Mutating an antibody Fv against a tail fiber assembly protein

The target was a tail fiber assembly protein from Enterobacterales, or possibly one domain of it. All structures here were predicted, and each outcome came from comparing modelled interfaces, with nothing measured.

Target sequence: MLTLKNINTYKPEYYDLMPPCLYLQTEDGKDWYYHRLKFQADTLKICYDSDNVIRMASYNAEYICPPSGCSVSEVAPDEVPVGFNDLGDWIFDGAGIVARVYTAEELIAQAEALRAKLLAQATTALAPLQDAIDLDLATDAERTSLDAWKTFRVLLNRLDISTAPDIEWPVKPGRALLDGKA

Starting design: VH: QVQLQQSGPRLVRPSQTLSLTCAISGDGIDDYGDYWSWIRQSPSRGLEWLGRTLVTSSFSDDYAVSVKSRITVNPDTSRNQFTLQLNSVTPEDTALYYCARQPSPLSRGRNALQYWGQGTLVTVSS VL: QSALTQPASVSGSPGQSITISCTGTSSDIGGYNYVSWYQQHPDKAPKVLLYEVSKRPSGVSSRFSGSKSGNTASLTISGLQAEDQADYHCSSFTSSGVFVFGGGTKLTVL

Structure prediction before any mutation:
């Protein structure tokens, strides 16, 4: 399996005779554009930063644009983990792709971000329901929905985020039970 | 309360496609980044994980090697359900089939199959 | 044929503590803390008892506890009760993210 380490900009020997563009080489002097052709066709190419966090992945090496200081490796398709993404949740440890371990502080921050998103969704859902109440136009279903969304916000605000990632998230309103179709 | 309700045929002929549906109530299929799995159970192989889907991931579908050439798991967000399709079945695919929810990484019960459907016994025979 | 090895059966008397073992490899139980345990009564779906080796989801009795050492995970049921009579399954993620299960253990309460 090929690895191209620590890719940075450089001037090739015949730069003045070559097209004016950004040229990249590995730390040991291998040109990126030439050596990316040596990756196997069926492997996943992963681009990872100096902390080994995978930031970009593709089965086609032509779609990998390594930022300065990144490395690119290839991984057999049967060694790609279930649930893999190139969104920063996975690292390359030199032998394989493994799940990134987040600190307790990072997990709390992720949980706070999710709660904020859910609170915003609840506020958006409440606005037209509250308008219907204010205009004395609300149906009984709309009144029930308003109460359900307000309850959801109360439960979200009461969550102990410091227990992340072991959080019991409340159920969103509007999820119908299966028995209502008959 | 999260509930998973399965439906689908109990008898399938060899070489046909097995298709099962799992309907979700008390939760949304894409609300929290949960995984949605299919598992089967037989006396000869015990519990066997078949595959899963994650609605929001670009690399979302993961399948067991033993069935990967024949299986598809499809989410349907509009109906709040997901399906199993297993092509070209043989009598060895006779089993009790379950769907299950794997909670998101920010939830209690993560990395486990926390909520299970009631099970559907599927017989493959002529 | 199961990836994880469990004893076929275990028995105990009411009030006793019993332990069920689950042995894998360095690629699953030995390398990661992704062990979960399931209780299955006859004609019922499995119910999760433990996740991440020793953590209990809401509603699971503190009589159920878990641990691991090396490639072996253990489920301990303290204060054994008649309703604990069931099949018990262990599972783990592997390094490739695949679920694997044990063959199951039938617990008989005498």
């Amino acid at each position: 399996m090929l690895t191209l380490k620590n890719i940075n900009t450089y001037k090739p020997e015949y730069y003045d005779l070559m097209p004016p563009c950004l040229y990249l080489q590995t730390e040991d002097g291998k040109d990126w554009y030439y050596h990316r052709l040596k990756f196997q066709a069926d492997t996943l190419k992963i681009c990872y930063d100096s902390d080994n966090v995978i930031r970009m992945a593709s089965y086609n090496a032509e779609y990998i644009c390594p930022p300065s200081g990144c490395s690119v490796s290839e991984v057999a398709p049967d060694e790609v983990p279930v649930g893999f993404n190139d969104l920063g949740d996975w690292i390359f440890d030199g032998a394989g792709i493994v799940a990134r371990v987040y600190t307790a502080e990072e997990l709390i921050a992720q949980a706070e971000a999710l709660r904020a998103k859910l609170l915003a969704q609840a506020t958006t859902a409440l606005a037209p329901l509250q308008d219907a109440i204010d205009l004395d136009l609300a149906t009984d279903a709309e009144r029930t929905s308003l109460d359900a969304w307000k309850t959801f916000r109360v439960l979200l605000n009461r969550l102990d985020i410091s227990t992340a990632p072991d959080i019991e998230w409340p159920v969103k309103p509007g999820r119908a039970l299966l028995d209502g179709k008959a | 309360q999260v509930q998973l309700q399965q439906s689908g045929p109990r008898l399938v002929r060899p070489s046909q496609t097995l298709s099962l549906t799992c309907a979700i109530s008390g939760d949304g299929i894409d609300d929290y980044g949960d995984y949605w799995s299919w598992i089967r159970q037989s006396p000869s192989r015990g519990l066997e994980w078949l595959g899963r889907t994650l609605v929001t991931s670009s690399f979302s579908d993961d399948y067991a090697v033993s069935v990967k050439s024949r299986i598809t798991v499809n989410p349907d967000t509009s109906r709040n359900q997901f399906t199993l399709q297993l092509n070209s079945v043989t009598p060895e695919d006779t089993a009790l089939y379950y769907c299950a929810r794997q909670p998101s990484p920010l939830s209690r019960g993560r990395n486990a199959l926390q909520y299970w459907g009631q099970g559907t016994l599927v017989t493959v025979s002529s | 044929q199961s990836a994880l090895t469990q004893p076929a059966s275990v028995s105990g008397s009411p009030g006793q503590s019993i332990t069920i073992s689950c042995t894998g490899t360095s690629s699953d139980i030995g390398g990661y803390n992704y062990v979960s345990w399931y209780q299955q009564h006859p004609d019922k779906a499995p119910k999760v008892l433990l996740y991440e080796v020793s953590k209990r989801p809401s509603g699971v009795s503190s009589r159920f506890s878990g641990s691991k050492s090396g490639n072996t995970a253990s489920l301990t049921i303290s204060g054994l009760q008649a309703e604990d009579q069931a099949d018990y399954h262990c599972s783990s993620f592997t390094s490739s993210g695949v679920f694997v299960f044990g063959g199951g253990t039938k617990l008989t309460v005498l």

Residues are numbered sequentially along each chain, not by an antibody scheme. In the starting design, heavy-chain CDR-H3 lay along the target loop from P165 to W169, with L106, S107 and R108 hydrogen-bonding through their backbones. Target D166 met heavy-chain R110 and light-chain Y51 and K55. In CDR-H1, D31 formed salt bridges with target K172 and R175, while Y32 rested on target L118 and W169. In CDR-H2, F59 covered target F84 and N85, and the heavy-chain framework touched target L177 and L178. Each variant was compared with the reference, meaning the best design up to that point.

1. Heavy-chain P105R replaced a CDR-H3 proline that only grazed target P165. The modelled interface improved, and this variant became the reference. The arginine formed a salt bridge with target D89, lay against Y102 and hydrogen-bonded to Q110. Heavy-chain F59 also gained contact with target L44, A57 and Y59, although the heavy-chain D31 bridge to target R175 and a light-chain bond to target V82 were lost. A long, positive side chain probably helped by reaching polar partners that proline could not.

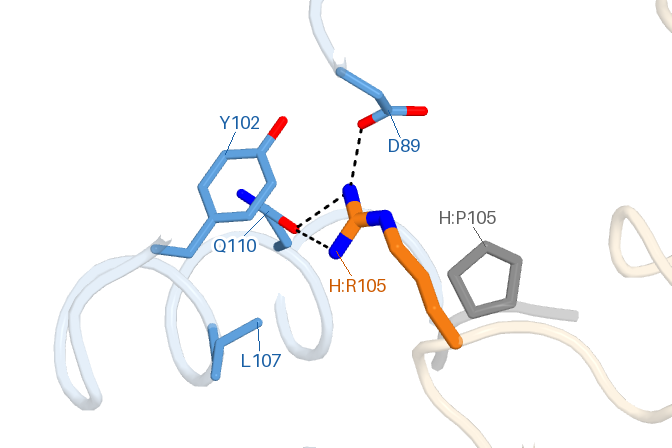
Heavy-chain P105R is shown with the old side chain in gray, the new one in orange, and target D89, Y102, L107 and Q110 in blue. Here and below, any dashes link polar atoms that lie close in one sampled model; some don't hold up in repeat predictions, and the text doesn't count them.

2. Heavy-chain D27L+D30E changed two CDR-H1 aspartates: D27 had no stable contact, and D30 brushed target R175. Predicted binding was essentially unchanged, so the reference stayed. Neither new residue settled on the target, which may explain why the swap mattered so little.

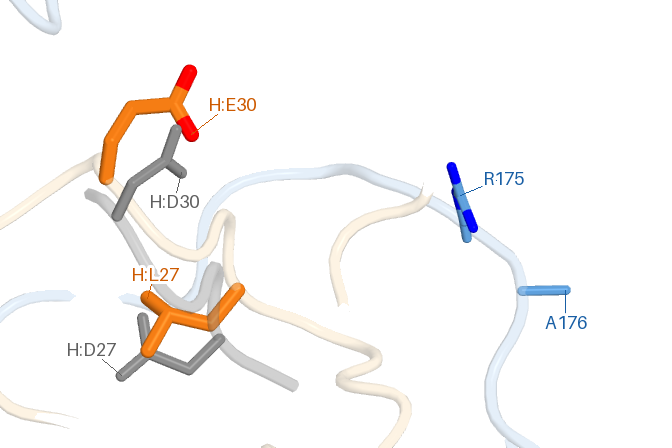
Heavy-chain D27L+D30E is shown with target R175 and A176.

3. Heavy-chain D27I+D30Y put a branched and an aromatic side chain at the same two peripheral positions. By the model, this variant was less likely to bind, and it was dropped. I27 only skimmed target R175, Y30 found no lasting partner, and heavy-chain D31 regained its bridge to R175. These contacts did not explain the decline.

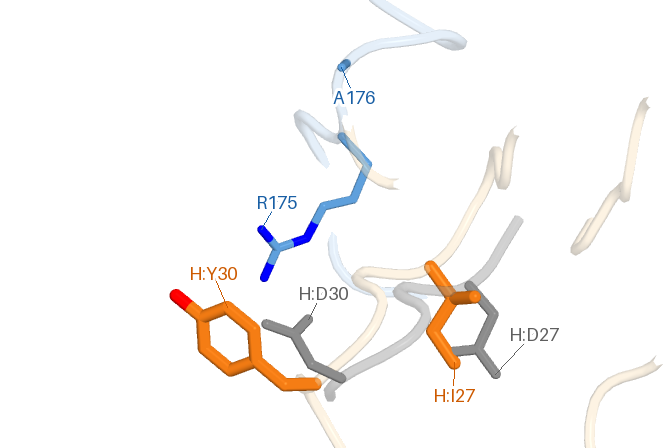
Heavy-chain D27I+D30Y is shown with target R175 and A176.

4. Heavy-chain Y32F+T56K+R108K altered all three heavy-chain CDRs. Y32 had rested on target L114, L118 and W169 and bonded to the P170 backbone, T56 had grazed target L87, and R108 had shared a backbone hydrogen bond with target I167. The combination was predicted to improve binding and became the reference. F32 lay against target L114, and K108 kept the backbone bond while adding contact with target D166. K56 sat near target K117, a potentially repulsive pairing. Elsewhere, heavy-chain D27 and D31 gained hydrogen bonds to target K172 and K117, respectively, and heavy-chain L54 met target L87. The loops may have settled more closely, but no single mutation could be credited.

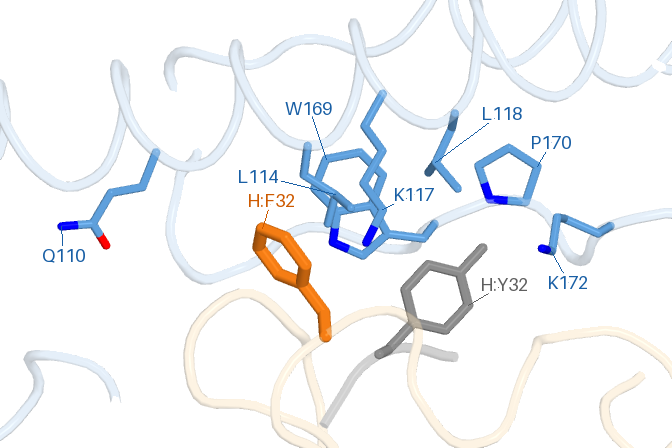
Heavy-chain Y32F is shown among target residues including L114, L118, W169 and P170.

5. Heavy-chain R52F replaced a CDR-H2 arginine that lightly touched target G83. The modelled interface deteriorated sharply, and the mutation was discarded. The ring lay on target V82 and G83, but heavy-chain L54 left target L87, and heavy-chain R105 lost a hydrogen bond it had made to target Y102. The arginine may have supported the surrounding loops despite its slight direct contact.

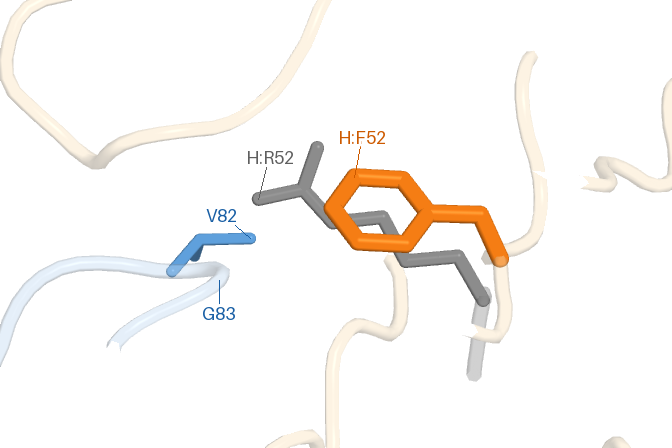
Heavy-chain R52F is shown with target V82 and G83.

6. Heavy-chain L106H changed a CDR-H3 leucine that leaned on target Q110 and bonded through its backbone to W169. It was expected to hurt binding badly and was not kept. Histidine retained both contacts and also pressed against target L114 and W169, while the same L54 and R105 contacts disappeared as in variant 5. A polar ring probably suited this largely hydrophobic site poorly, even though it touched more of it.

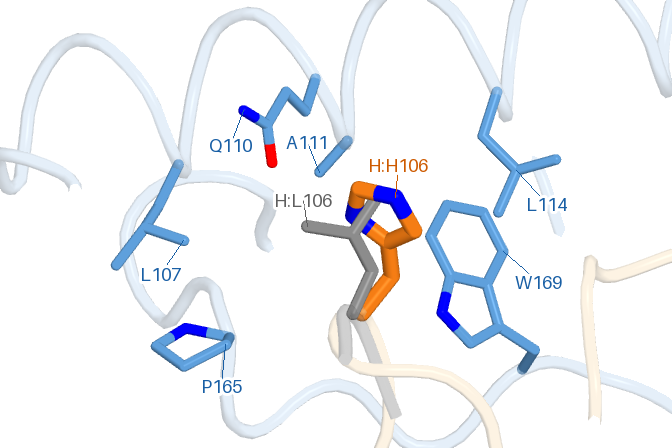
Heavy-chain L106H is shown among target residues including Q110, L114 and W169.

7. Heavy-chain D31Q neutralized a CDR-H1 residue that had a salt bridge to target K172 and a backbone hydrogen bond to K117. The mutation was predicted to impair binding, so D31 stayed. Glutamine made only glancing contact with K172, suggesting that the negative charge had helped hold this loop by the target's lysines.

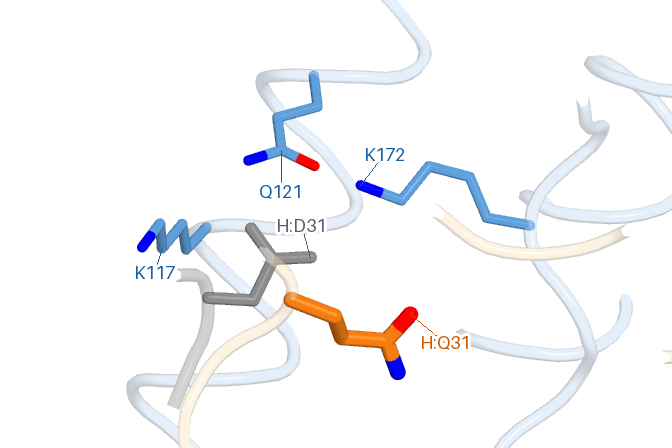
Heavy-chain D31Q is shown with target K117, Q121 and K172.

8. Heavy-chain F59G+L106V+R110L shortened three side chains. F59 had covered target A57, Y59 and F84 through D86, L106 had engaged target Q110 and W169, and R110 had held target P165 and formed a salt bridge with D166. The model made this variant far less likely to bind, and it was rejected. It could not be placed reliably, so its contacts were unknown. Losing hydrophobic bulk and a charge pair together was a plausible cause.

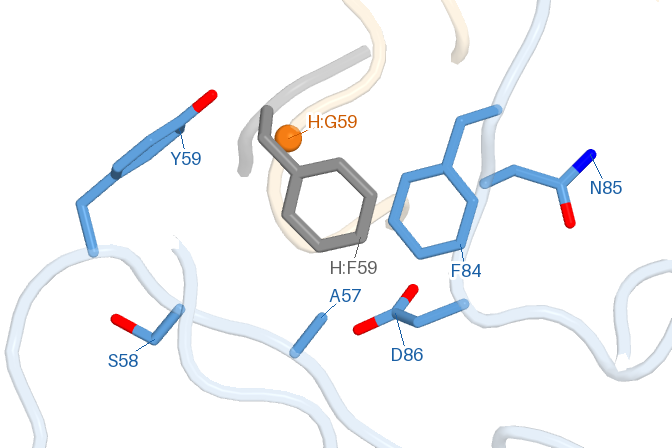
Heavy-chain F59G is shown with the variant laid onto the earlier design's pose, beside target A57 through Y59 and F84 through D86.

9. Heavy-chain G28D+F59P+L106Y changed F59 and L106 again, along with a CDR-H1 glycine that skimmed target K172 and R175. Predicted binding fell steeply, leaving the reference in place. No dependable arrangement of the complex emerged. Proline might have distorted CDR-H2, or tyrosine might have crowded the leucine's site, but the three effects could not be separated.

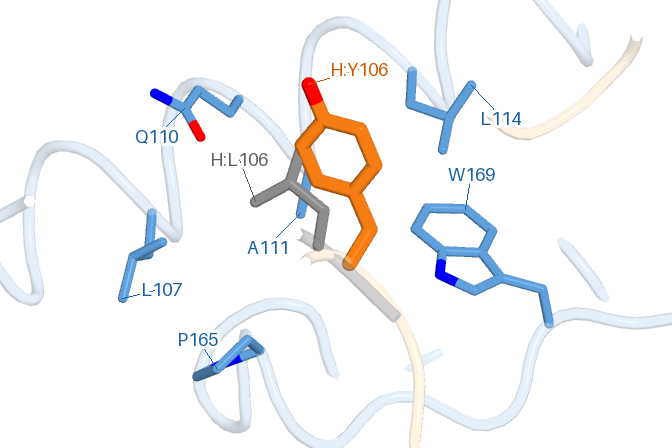
Heavy-chain L106Y is shown among target residues including Q110, L114 and W169.

10. Heavy-chain R52K+R110Q was combined with light-chain T94R in CDR-L3. R52 and T94 had only brushed target G83 and V82, respectively, whereas R110 had gripped target P165 and D166. The modelled interface deteriorated greatly, and the set was dropped. The Fv shifted, and none of the new residues held a stable contact. Heavy-chain D30 and D31 now formed salt bridges with target K117, while heavy-chain V2 and D27 lost their holds on target V171 and K172. Removing the R110 salt bridge may have contributed, though it was never tested alone.

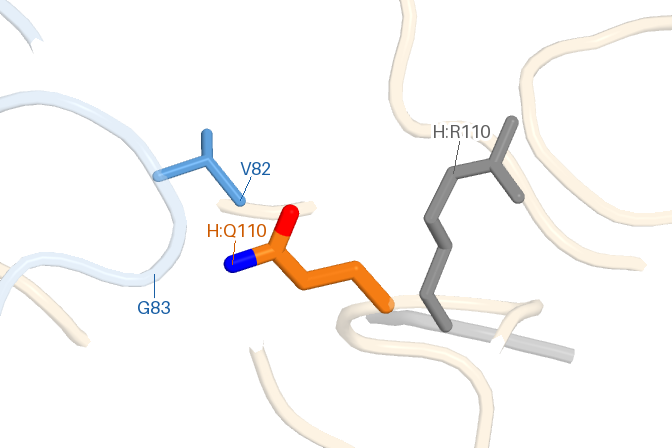
Heavy-chain R110Q is shown with the old binder laid onto the new pose, beside target V82 and G83.

11. Heavy-chain L54V+V55W in CDR-H2 came with light-chain V98I in CDR-L3. L54 had rested on target N85 and L87, while V55 and V98 had grazed target L87 and V82, respectively. Together they were expected to hurt binding, and none was carried forward. I98 settled on target V82, but neither V54 nor W55 engaged the target. New salt bridges, from heavy-chain D30 to target R175 and heavy-chain K56 to target D89, apparently could not offset the lost packing.

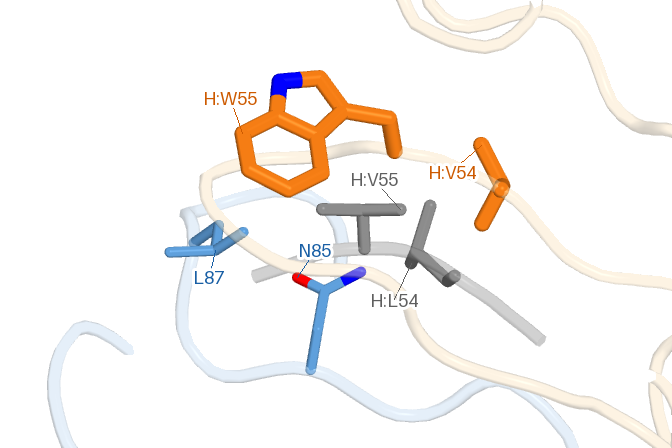
Heavy-chain L54V+V55W is shown with target N85 and L87.

12. Heavy-chain S57D replaced a CDR-H2 serine that hydrogen-bonded to target D86. Binding became less likely in the model, and serine was retained. The aspartate lost that bond and only skimmed target N85 and L87, while heavy-chain L54 came away from L87. Repulsion from the acidic D86 was a likely reason.

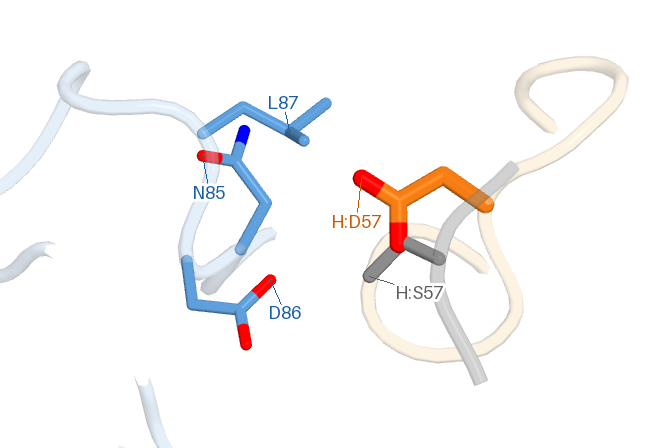
Heavy-chain S57D is shown with target N85, D86 and L87.

13. Heavy-chain L54F+F59L exchanged two hydrophobic residues in CDR-H2. L54 had contacted target N85 and L87, and F59 had spanned target A57, Y59 and F84 through D86. The modelled interface improved, making this the reference. F54 lay on target L87, L59 kept target A57, Y59 and D86, and heavy-chain S60 gained a hydrogen bond to the target F84 backbone. Heavy-chain R105 lost its bond to target Y102, so that loss alone was unlikely to explain variants 5 and 6. Redistributing bulk may have seated the loop better, although neither mutation was tested separately.

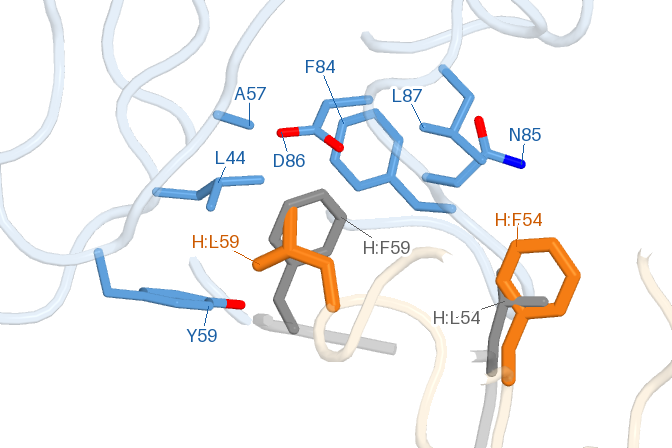
Heavy-chain L54F+F59L is shown among target residues including A57, Y59, F84, D86 and L87.

14. Heavy-chain F32S+L106Y changed two residues that met target W169. F32 had also covered target L114 and L118, and L106 had leaned on target Q110. The pair was predicted to impair binding severely and was set aside. The model found no trustworthy placement. Serine probably left the hydrophobic patch uncovered, and tyrosine may have fitted poorly, but either could have dominated.

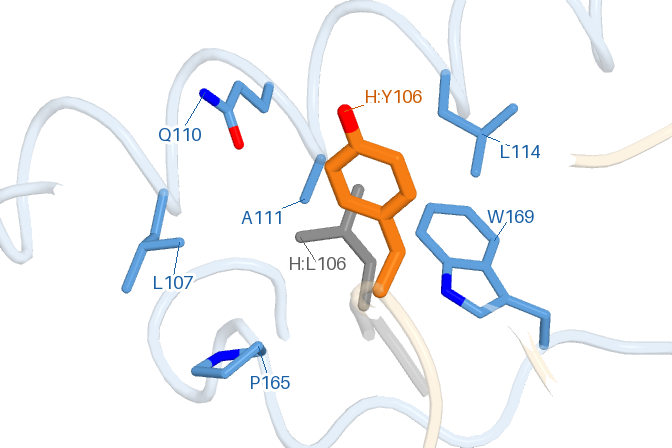
Heavy-chain L106Y is shown with target L107, Q110, A111, L114, P165 and W169.

15. Heavy-chain L59P+L106F replaced the CDR-H2 leucine on target A57, Y59 and D86 and the CDR-H3 leucine by target Q110 and W169. By the model, binding was much less likely, and both leucines stayed. The complex was too uncertain for contacts to be read. As in variant 9, proline at 59 accompanied an aromatic residue at 106, so backbone strain, crowding or both were possible.

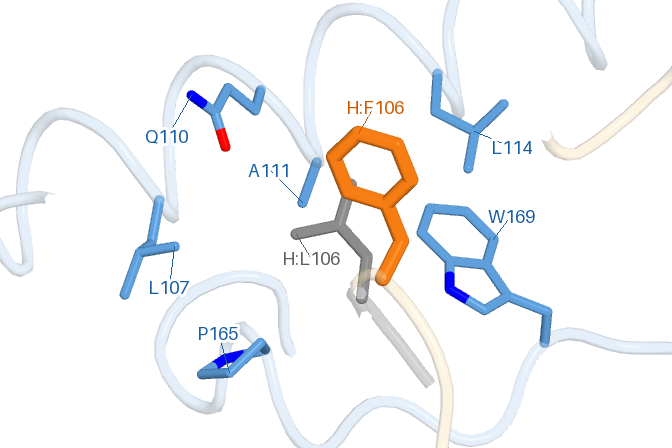
Heavy-chain L106F is shown among target residues including Q110, L114 and W169.

16. Light-chain S96N changed a CDR-L3 serine that had no lasting target contact in the reference. The modelled interface deteriorated, and the mutation was not adopted. Asparagine brushed target V82, while heavy-chain F32 lost contact with target L114. The local contacts offered no clear explanation.

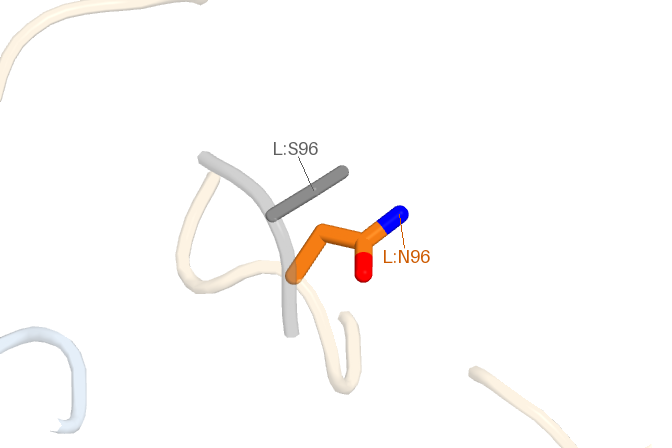
Light-chain S96N is shown with no target residue close enough to be drawn.

The best design was variant 13, which carried heavy-chain Y32F+L54F+T56K+F59L+P105R+R108K and an unchanged light chain. By the model it was far more likely to bind than the starting design, although confidence in its interface was only moderate.

Final design: VH: QVQLQQSGPRLVRPSQTLSLTCAISGDGIDDFGDYWSWIRQSPSRGLEWLGRTFVKSSLSDDYAVSVKSRITVNPDTSRNQFTLQLNSVTPEDTALYYCARQPSRLSKGRNALQYWGQGTLVTVSS VL: QSALTQPASVSGSPGQSITISCTGTSSDIGGYNYVSWYQQHPDKAPKVLLYEVSKRPSGVSSRFSGSKSGNTASLTISGLQAEDQADYHCSSFTSSGVFVFGGGTKLTVL

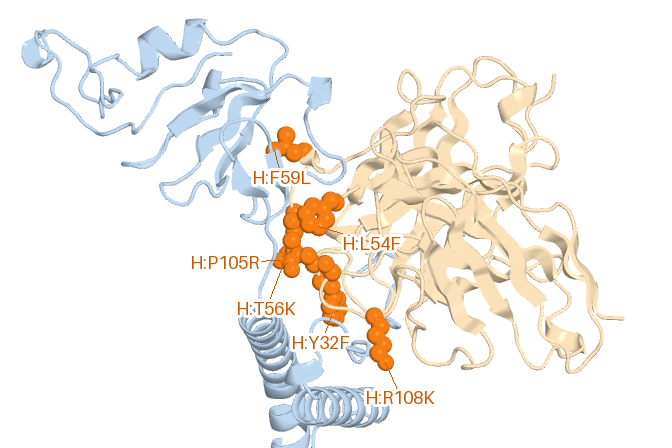
The whole final complex is shown with the target in pale blue, the binder in pale orange, and side chains that differ from the start as orange spheres.

For this target, the predictions favored a heavy-chain CDR-H3 that bonded through its backbone along target P165 to W169, with positive residues at either end: R105 reaching target D89, and R110 pairing with target D166. Between them, leucine was preferred at 106. Histidine there was strongly disfavored, as was every combination containing valine, tyrosine or phenylalanine at that position. In CDR-H1, the favored arrangement was an acidic residue at 31 beside target K172 and an aromatic one at 32 over target L114, L118 and W169.

In CDR-H2, the predictions favored sizeable hydrophobic side chains at 54 and 59, facing target L87 and the patch around target A57 and Y59, with arginine retained at 52 and serine at 57. They argued against placing an acid beside target D86, neutralizing heavy-chain D31 and, on the evidence of combined mutations only, putting glycine or proline at heavy-chain 59. The changes tried at heavy-chain 27 and 30 and in light-chain CDR-L3 brought no predicted benefit.